# Reading a nanobody's interface with a DUF5655 protein

The target is a bacterial DUF5655 domain-containing protein. Its site is mostly β-strand, with aromatic side chains lying among charged ones.

Target sequence: MIEDYLDGEIQELVVCHIISSFEVVKRECGEDDGYLRIKCMVSNGDILEFAEYIRIIKNMVHLETYSFHWQVATGKLLRRWDNVKHHKNVATYPYHLHLSDDEVIDSEPMNLKKVLAEIGKVLQIQKSEEKR

Starting nanobody: EVQLVESGGGLVQAGGSLRLSCAASGFTVSSFIMDWYRQAPGKQRVVVASILPRGSTDYSNSVKGRFTISRDNAKNTVYLQMNSLKPEDTAVYYCAAPDMFAISTDDLLYWGQGTQVTVSS

Folding the sequences together gives this model.
């Protein structure tokens, strides 16, 4: 289950049109948990780096903790989605969207498929504006 | 106060064995990925072994089959059993709890001070 989940996410990157290449930085596959950290090159030259900690709970794979960090090639943050416990007092915690180093808003729970879809949406808008 | 204290390094002949210990305080080792890194003279630090929160392990190709990482949760201690040592294993060995989710910069790792392992031919 863990191995199949991690392999499935790598396959999502392989087939994703907006990912030009990626490097598996760390892949740890356990019986009951796993960890994946991957650095991706986006088709427009941006970088998406993400990390996930997953667990099996009641025979289901659960994405317990994640960080998806999208930046321009020069290092400026565009968006980061995470549920890392940085802040203690929250009704909607732990899910965050960082729009800059200083701007954090609430987010729905995210996963790799949703993050790739969001980046693809933004890139499509950029292509439309470039034409005109 | 978070501390990681490595011990068990030393001088050993090629083919010998050492057992490194990493005593942790200020956090629970079973809540993190715990790594052993090594840094050979003039080289960058590289990970050689990892243990996940639920006890699964992974190894670099250079040490797989020779090194074993383990953990004693009651003592809050991580170990590295190093067998069939080679001169190229000579390095300072560090116990670390990497910040699993600090992605664009990894400046927030917990590191010990390291223990020297020297393998003579």

Numbering runs sequentially along each chain, without an antibody scheme. Every structure is a model, and every verdict on binding is a prediction from a modelled interface, not a measurement.

Initially, the binder's CDR1 loop pairs with target Lys26, CDR2 lies along the acidic stretch from Glu28 to Asp33, and CDR3 covers the strands around Tyr35, Ala51 and Ser67. Each design makes two substitutions in the parent sequence, meaning the best binder so far.

## Leu52Tyr and Phe101Val

Leu52 in CDR2 rests against target Glu28, Asp33 and Gly34, while Phe101 in CDR3 covers a patch including Tyr35, Tyr66 and Val84. Does this variant bind less or more avidly? Less avidly, by prediction, so the parent stays.

No reliable pose emerges. Valine may be too small for the patch, though the tyrosine could also be responsible.

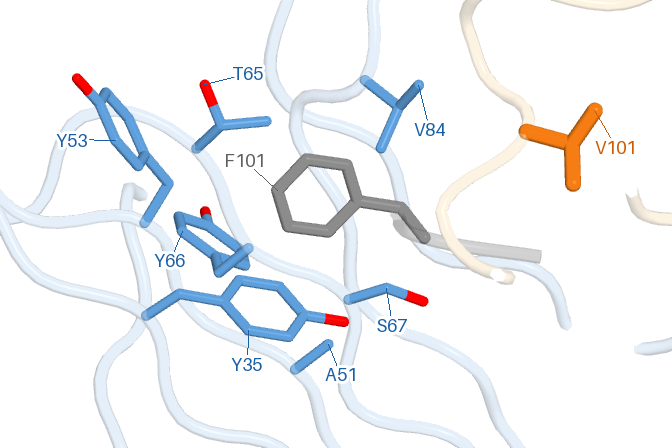
Phe101Val laid onto the parent's pose, with the old side chain gray, the new one orange, and target residues including Tyr35, Tyr66 and Val84 blue. These views use one predicted model apiece and draw its polar contacts as dashes; the text goes by what most predictions agree on, which may be fewer bonds.

## Ile103Leu and Leu108Tyr

In CDR3, Ile103 touches target Glu49, Phe50, Ala51, Ser67 and His69, while Leu108 has no consistent partner. Should this design bind worse? No, it is predicted to bind better and becomes the parent sequence.

Leu103 keeps those neighbours except Ala51, and Tyr108 reaches target Val25 and Arg37. Binder Ser104 gains a backbone hydrogen bond to target Glu49. The ring's reach and leucine's different branching may both help seat the loop.

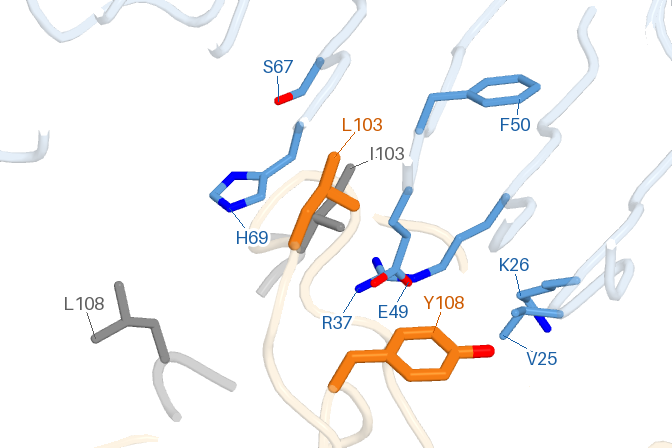
Ile103Leu and Leu108Tyr with target Val25, Arg37, Glu49, Phe50 and His69.

## Leu103Ile and Tyr108Phe

Leu103 lies by target Phe50 and Ser67, and Tyr108 by Val25 and Arg37. What is the verdict on this pair? Unfavourable: predicted binding goes down.

Ile103 misses target Ser67, Phe108 finds no lasting contact, and binder Ser104 loses its bond to Glu49. Tyrosine's hydroxyl, leucine's shape or both seem to matter, and both are retained.

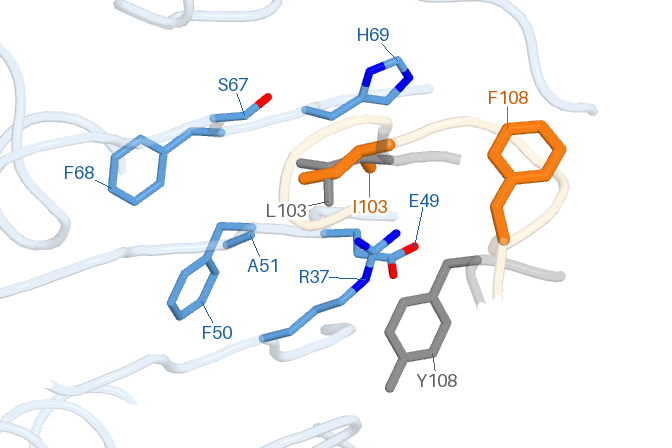
Leu103Ile and Tyr108Phe with target Arg37, Glu49, Ser67 and His69.

## Pro53Tyr and Tyr108Glu

Binder Pro53, in CDR2, leans on target Tyr53, and Tyr108 on target Val25 and Arg37. Is binding worse or better with these replacements? Far worse, the prediction says.

The binder cannot be placed confidently. Losing proline's rigidity or the ring at 108 could contribute, but there are no contacts to confirm either.

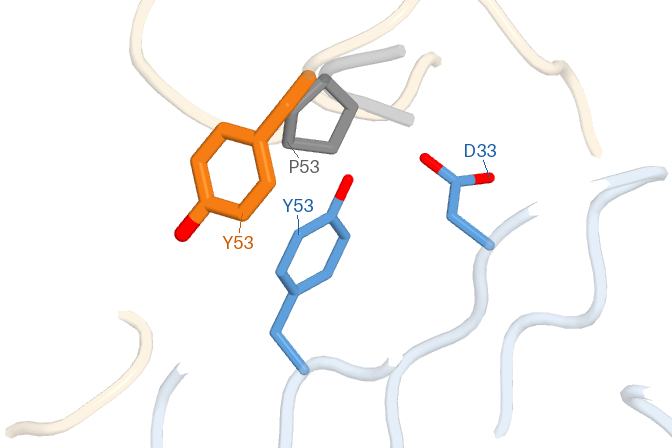
Pro53Tyr with target Asp33 and Tyr53.

## Ser50Arg and Pro53Phe

In CDR2, Ser50 hydrogen-bonds to target Glu28, and Pro53 meets target Tyr53. Does this variant hold on more tightly? Seemingly not; its predicted grip loosens greatly.

Again the pose is uncertain. Arginine could in principle pair with glutamate, but two bulky replacements may crowd the loop.

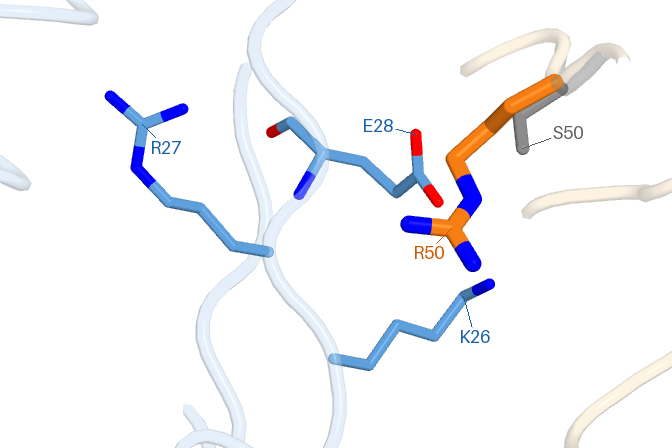
Ser50Arg laid onto the parent's pose, with target Lys26, Arg27 and Glu28.

## Asp99Asn and Met100Leu

Both CDR3 residues make backbone hydrogen bonds to target Arg37. Met100 also bonds to target Tyr35 and nestles against it and Tyr53. What happens to engagement? It is predicted to become much weaker.

No dependable pose explains why. These conservative-looking substitutions remove a charge and branch a flexible side chain, either of which might unsettle the loop.

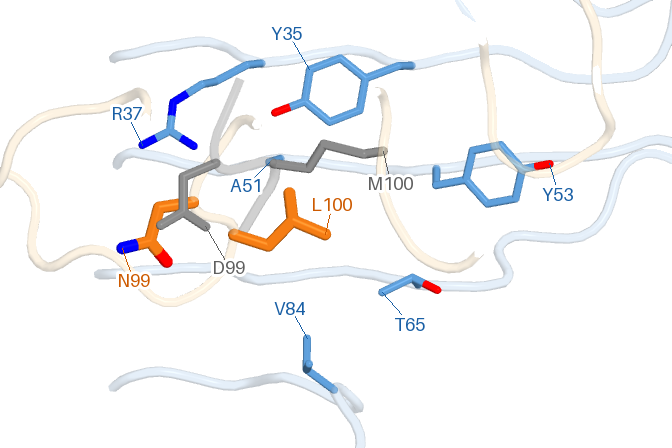
Asp99Asn and Met100Leu with target Tyr35, Arg37 and Tyr53.

## Pro98Asp and Ser104Gly

In CDR3, Pro98 only grazes target Lys26, while Ser104 touches His69 and makes a backbone bond to Glu49. Is binding less or more avid? Far more avid in the model, and this becomes the parent sequence.

Asp98 forms a salt bridge with target Lys26, and Gly104 keeps the Glu49 bond, although binder residues 99 and 100 lose theirs to Arg37. The new charge pair is a plausible reason for the gain, but glycine's backbone freedom may also count.

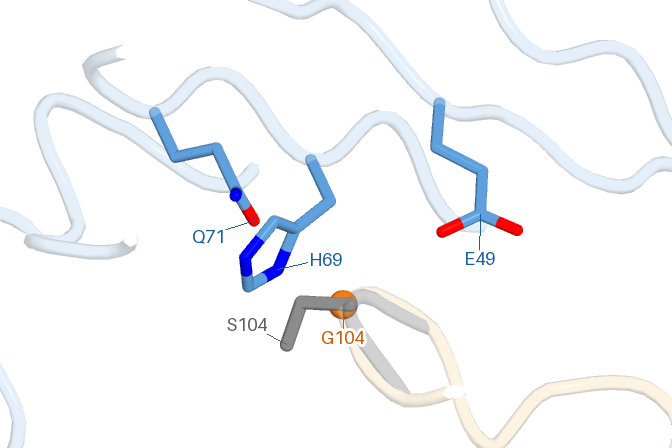
Ser104Gly with target Glu49, His69 and Gln71.

## Phe101Ser and Leu109Trp

Phe101 now spans target Ala51, Glu52, Tyr53, Thr65, Tyr66 and Val84. Leu109, later in CDR3, brushes Lys26. Should we expect worse binding? Yes, the prediction is far worse.

Trp109 gains contact with target Val25 and Lys26, but Ser101 retains only Val84, and CDR3 loses backbone bonds to Tyr35, Arg37 and Glu49. Uncovering the phenylalanine's patch probably outweighs anything tryptophan adds.

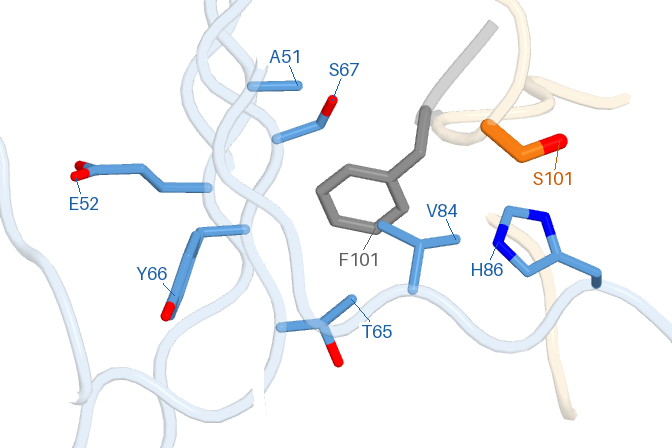
Phe101Ser with target Ala51, Glu52, Tyr66 and Val84.

## Leu52Lys and Arg54Trp

In CDR2, Leu52 lies against target Glu28, Asp33 and Gly34. Arg54 makes a backbone bond to target Asp33 and sits by the like-charged Arg55. How does this pair fare? Very unfavourably: predicted binding drops sharply.

Lys52 forms a salt bridge with target Glu28 and Trp54 meets Tyr53, but both give up Asp33, and binder Ser50 and Pro53 lose their partners. The new contacts seem to displace a better-fitting arrangement.

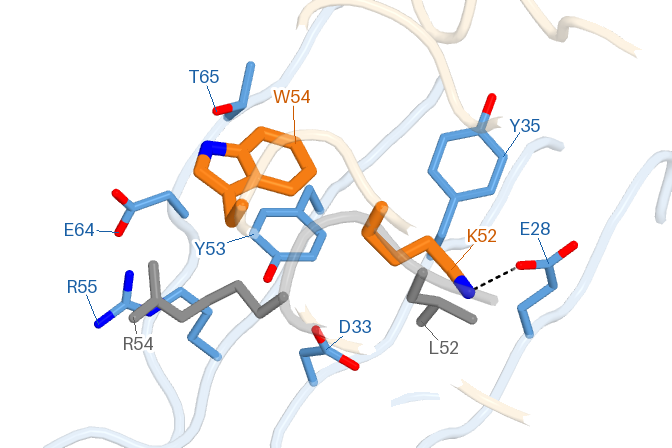
Leu52Lys and Arg54Trp with target Glu28, Asp33, Tyr53 and Arg55.

## Met100Pro and Gly104Pro

Met100 and Gly104 make backbone hydrogen bonds to target Tyr35 and Glu49, respectively. Is binding worse or better with prolines here? Much worse, as modelled.

The prolines still touch those residues, but both bonds vanish and binder Phe101 loses part of its patch. Proline lacks an amide hydrogen and restricts the backbone, which likely suits this stretch poorly.

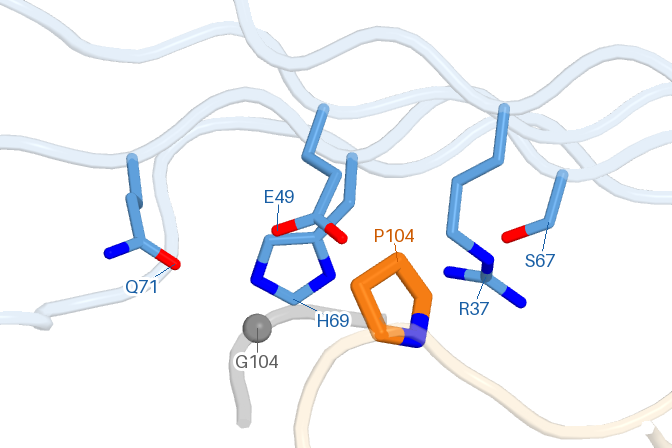
Gly104Pro with target Glu49, His69 and Gln71.

## Phe101Thr and Ala102Asp

Phe101 covers the target patch around Ala51 and Tyr66, and neighbouring Ala102 makes a backbone bond to target Arg37. Does the hold tighten? Apparently not; it is predicted to slacken greatly.

Asp102 preserves the bond, but Thr101 reaches only target Val84, and binder Met100 loses its bond to Tyr35. As with serine, the missing ring is the likelier cause.

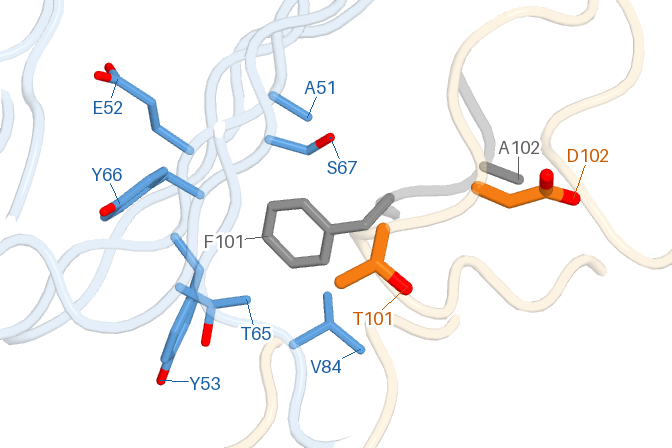
Phe101Thr and Ala102Asp with target Ala51, Tyr53, Tyr66 and Val84.

## Asp58Asn and Ala102Glu

Asp58 in CDR2 puts a negative charge near target Glu28, while Ala102 has its backbone bond to Arg37. What is the consequence for engagement? It is predicted to strengthen, and both substitutions join the parent sequence.

Asn58 hydrogen-bonds to target Glu28, and Glu102 keeps the backbone bond. Trading repulsion for a hydrogen bond is the natural explanation, although the two substitutions are not tested separately.

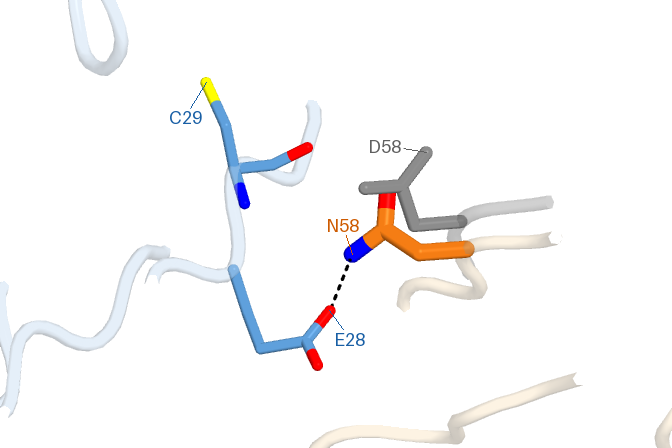
Asp58Asn with target Glu28 and Cys29.

## Gly104Tyr and Tyr108Met

Gly104 bonds to target Glu49, and Tyr108 rests on Arg37. Does this variant bind less or more avidly than its parent? Far less avidly, by prediction.

Met108 touches target Val25 and Arg37. Tyr104 loses the Glu49 bond and meets target His69, which binder Leu103 no longer touches. A large side chain at 104 may push the loop out of place.

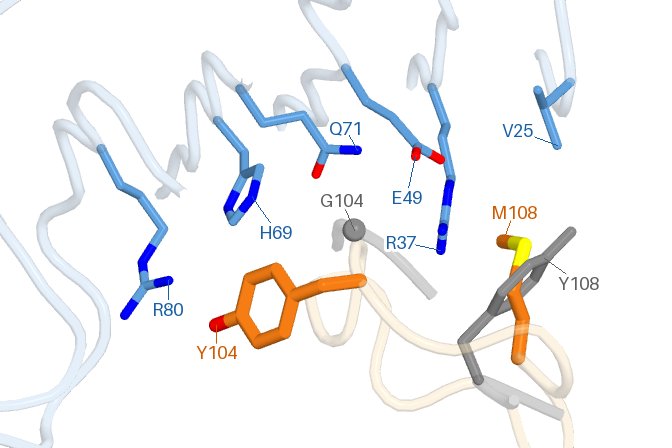
Gly104Tyr and Tyr108Met with target Val25, Arg37, Glu49 and His69.

## Pro53Phe and Asn58Trp

Binder Pro53 touches target Tyr53, and Asn58 hydrogen-bonds to target Glu28. Should aromatics here bind worse? Yes, the prediction is worse than for the parent.

Phe53 still meets target Tyr53, while Trp58 lies against Glu28 and Cys29 without the hydrogen bond. Binder Met100 also loses its bond to Tyr35. Extra bulk apparently fails to make up for the disturbed fit.

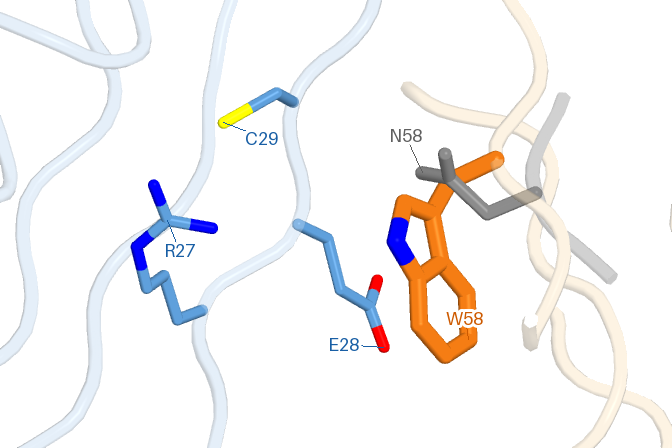
Asn58Trp with target Arg27, Glu28 and Cys29.

## Asp98Glu and Gly104Thr

Asp98 pairs with target Lys26, and Gly104 bonds to Glu49. What verdict does this design get? Strongly unfavourable: computed binding falls a long way.

Glu98 keeps the salt bridge but approaches the like-charged target Glu28. Thr104 loses the backbone bond and only skims target His69 and Arg80. Both the longer acid and the branched threonine could be at fault.

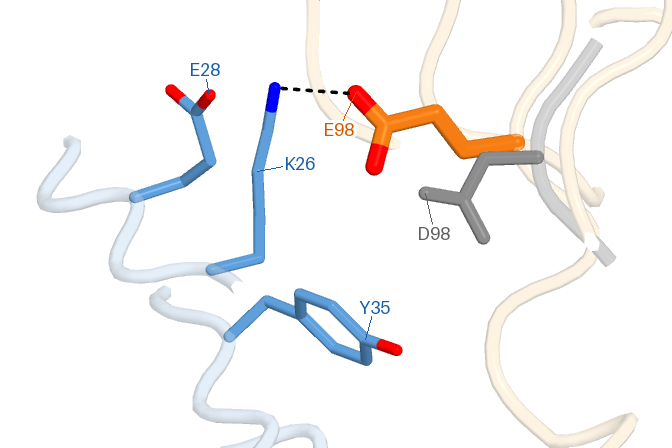
Asp98Glu with target Lys26, Glu28 and Tyr35.

## Asp35Glu and Pro53Asp

Asp35 in CDR1 forms a salt bridge with target Lys26, close to Glu28, and Pro53 touches target Tyr53. Is binding worse or better? Worse, in the model.

Glu35 has the same partners. Asp53 still touches target Tyr53 but brings a negative charge near Glu64. That repulsion, or the loss of proline's rigidity, may explain the decline.

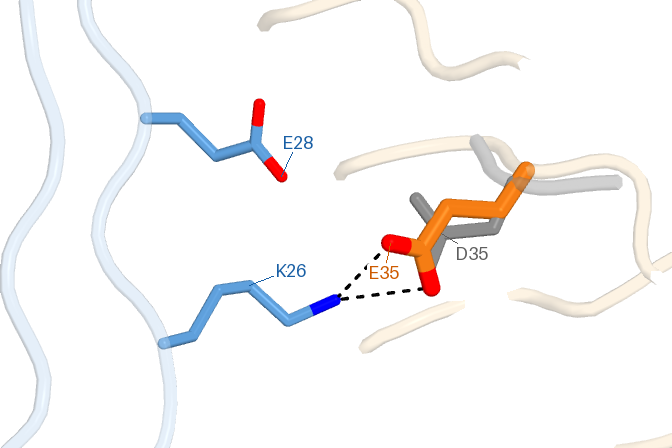
Asp35Glu with target Lys26 and Glu28.

## Glu102Ala and Gly104Pro

Glu102 and Gly104 make backbone bonds to target Arg37 and Glu49, respectively. Does this variant hold on more tightly? Seemingly not; its predicted grip loosens.

Ala102 keeps its bond, while Pro104 makes only glancing contact. The lost Glu49 bond is a likely cost, perhaps cushioned by new backbone bonds between binder residues 99 and 100 and target Arg37.

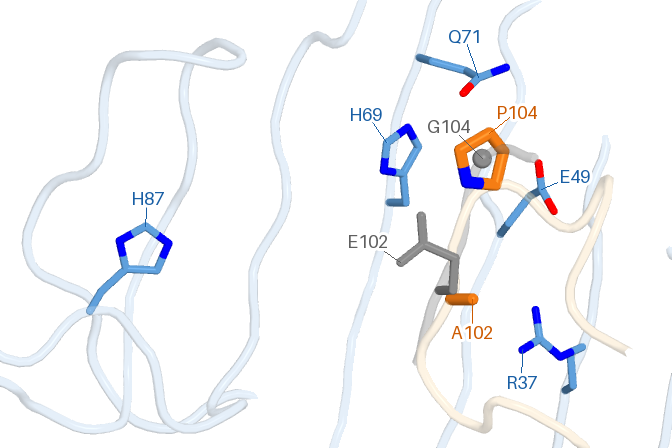
Glu102Ala and Gly104Pro with target Arg37, Glu49 and His69.

## Ser50Gly and Glu102Tyr

Ser50 hydrogen-bonds to target Glu28, and Glu102 has its backbone bond to Arg37. What should happen to engagement? Probably little: the prediction is about the same, and the parent stays.

Gly50 loses target Glu28, while Tyr102 keeps the backbone bond and binder Arg54 gains one to target Tyr53. Either the old side chains matter little, or gains and losses cancel.

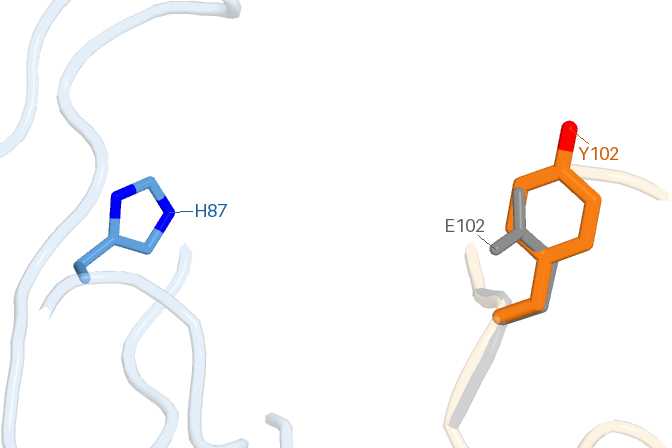
Glu102Tyr with target His87.

## What this target wants

The best design overall carries Asp58Asn, Pro98Asp, Ala102Glu, Ile103Leu, Ser104Gly and Leu108Tyr. It is predicted to bind far better than the start, with a confidently modelled interface.

Its sequence: EVQLVESGGGLVQAGGSLRLSCAASGFTVSSFIMDWYRQAPGKQRVVVASILPRGSTNYSNSVKGRFTISRDNAKNTVYLQMNSLKPEDTAVYYCAADDMFELGTDDYLYWGQGTQVTVSS

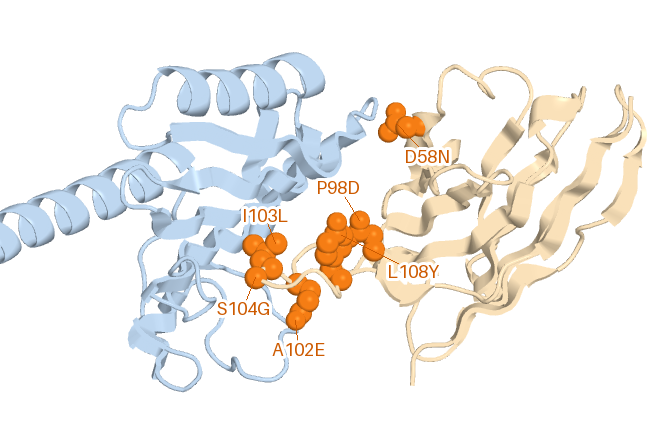
The whole final complex, with the target pale blue, the binder pale orange, and side chains that differ from the start as orange spheres.

The predictions favor a CDR3 that combines hydrophobic packing with backbone hydrogen bonds. That means a large ring at 101, flanked by Met100 and Leu103, and tyrosine at 108 against target Arg37. Glycine suits 104, preserving the bond to target Glu49. Position 102 looks permissive, since alanine, aspartate, glutamate and tyrosine all keep its bond to target Arg37.

Around target Lys26 and Glu28, the predictions favor short acids at binder positions 35 and 98, with a neutral hydrogen-bond donor at 58. The best design also keeps Leu52 and Pro53 in CDR2.

They disfavor shrinking residue 101, putting proline, threonine or tyrosine at 104, loading CDR2 with bulky residues, and moving acids closer to the target's glutamates. Because the substitutions come in pairs, each preference at a single position remains an inference.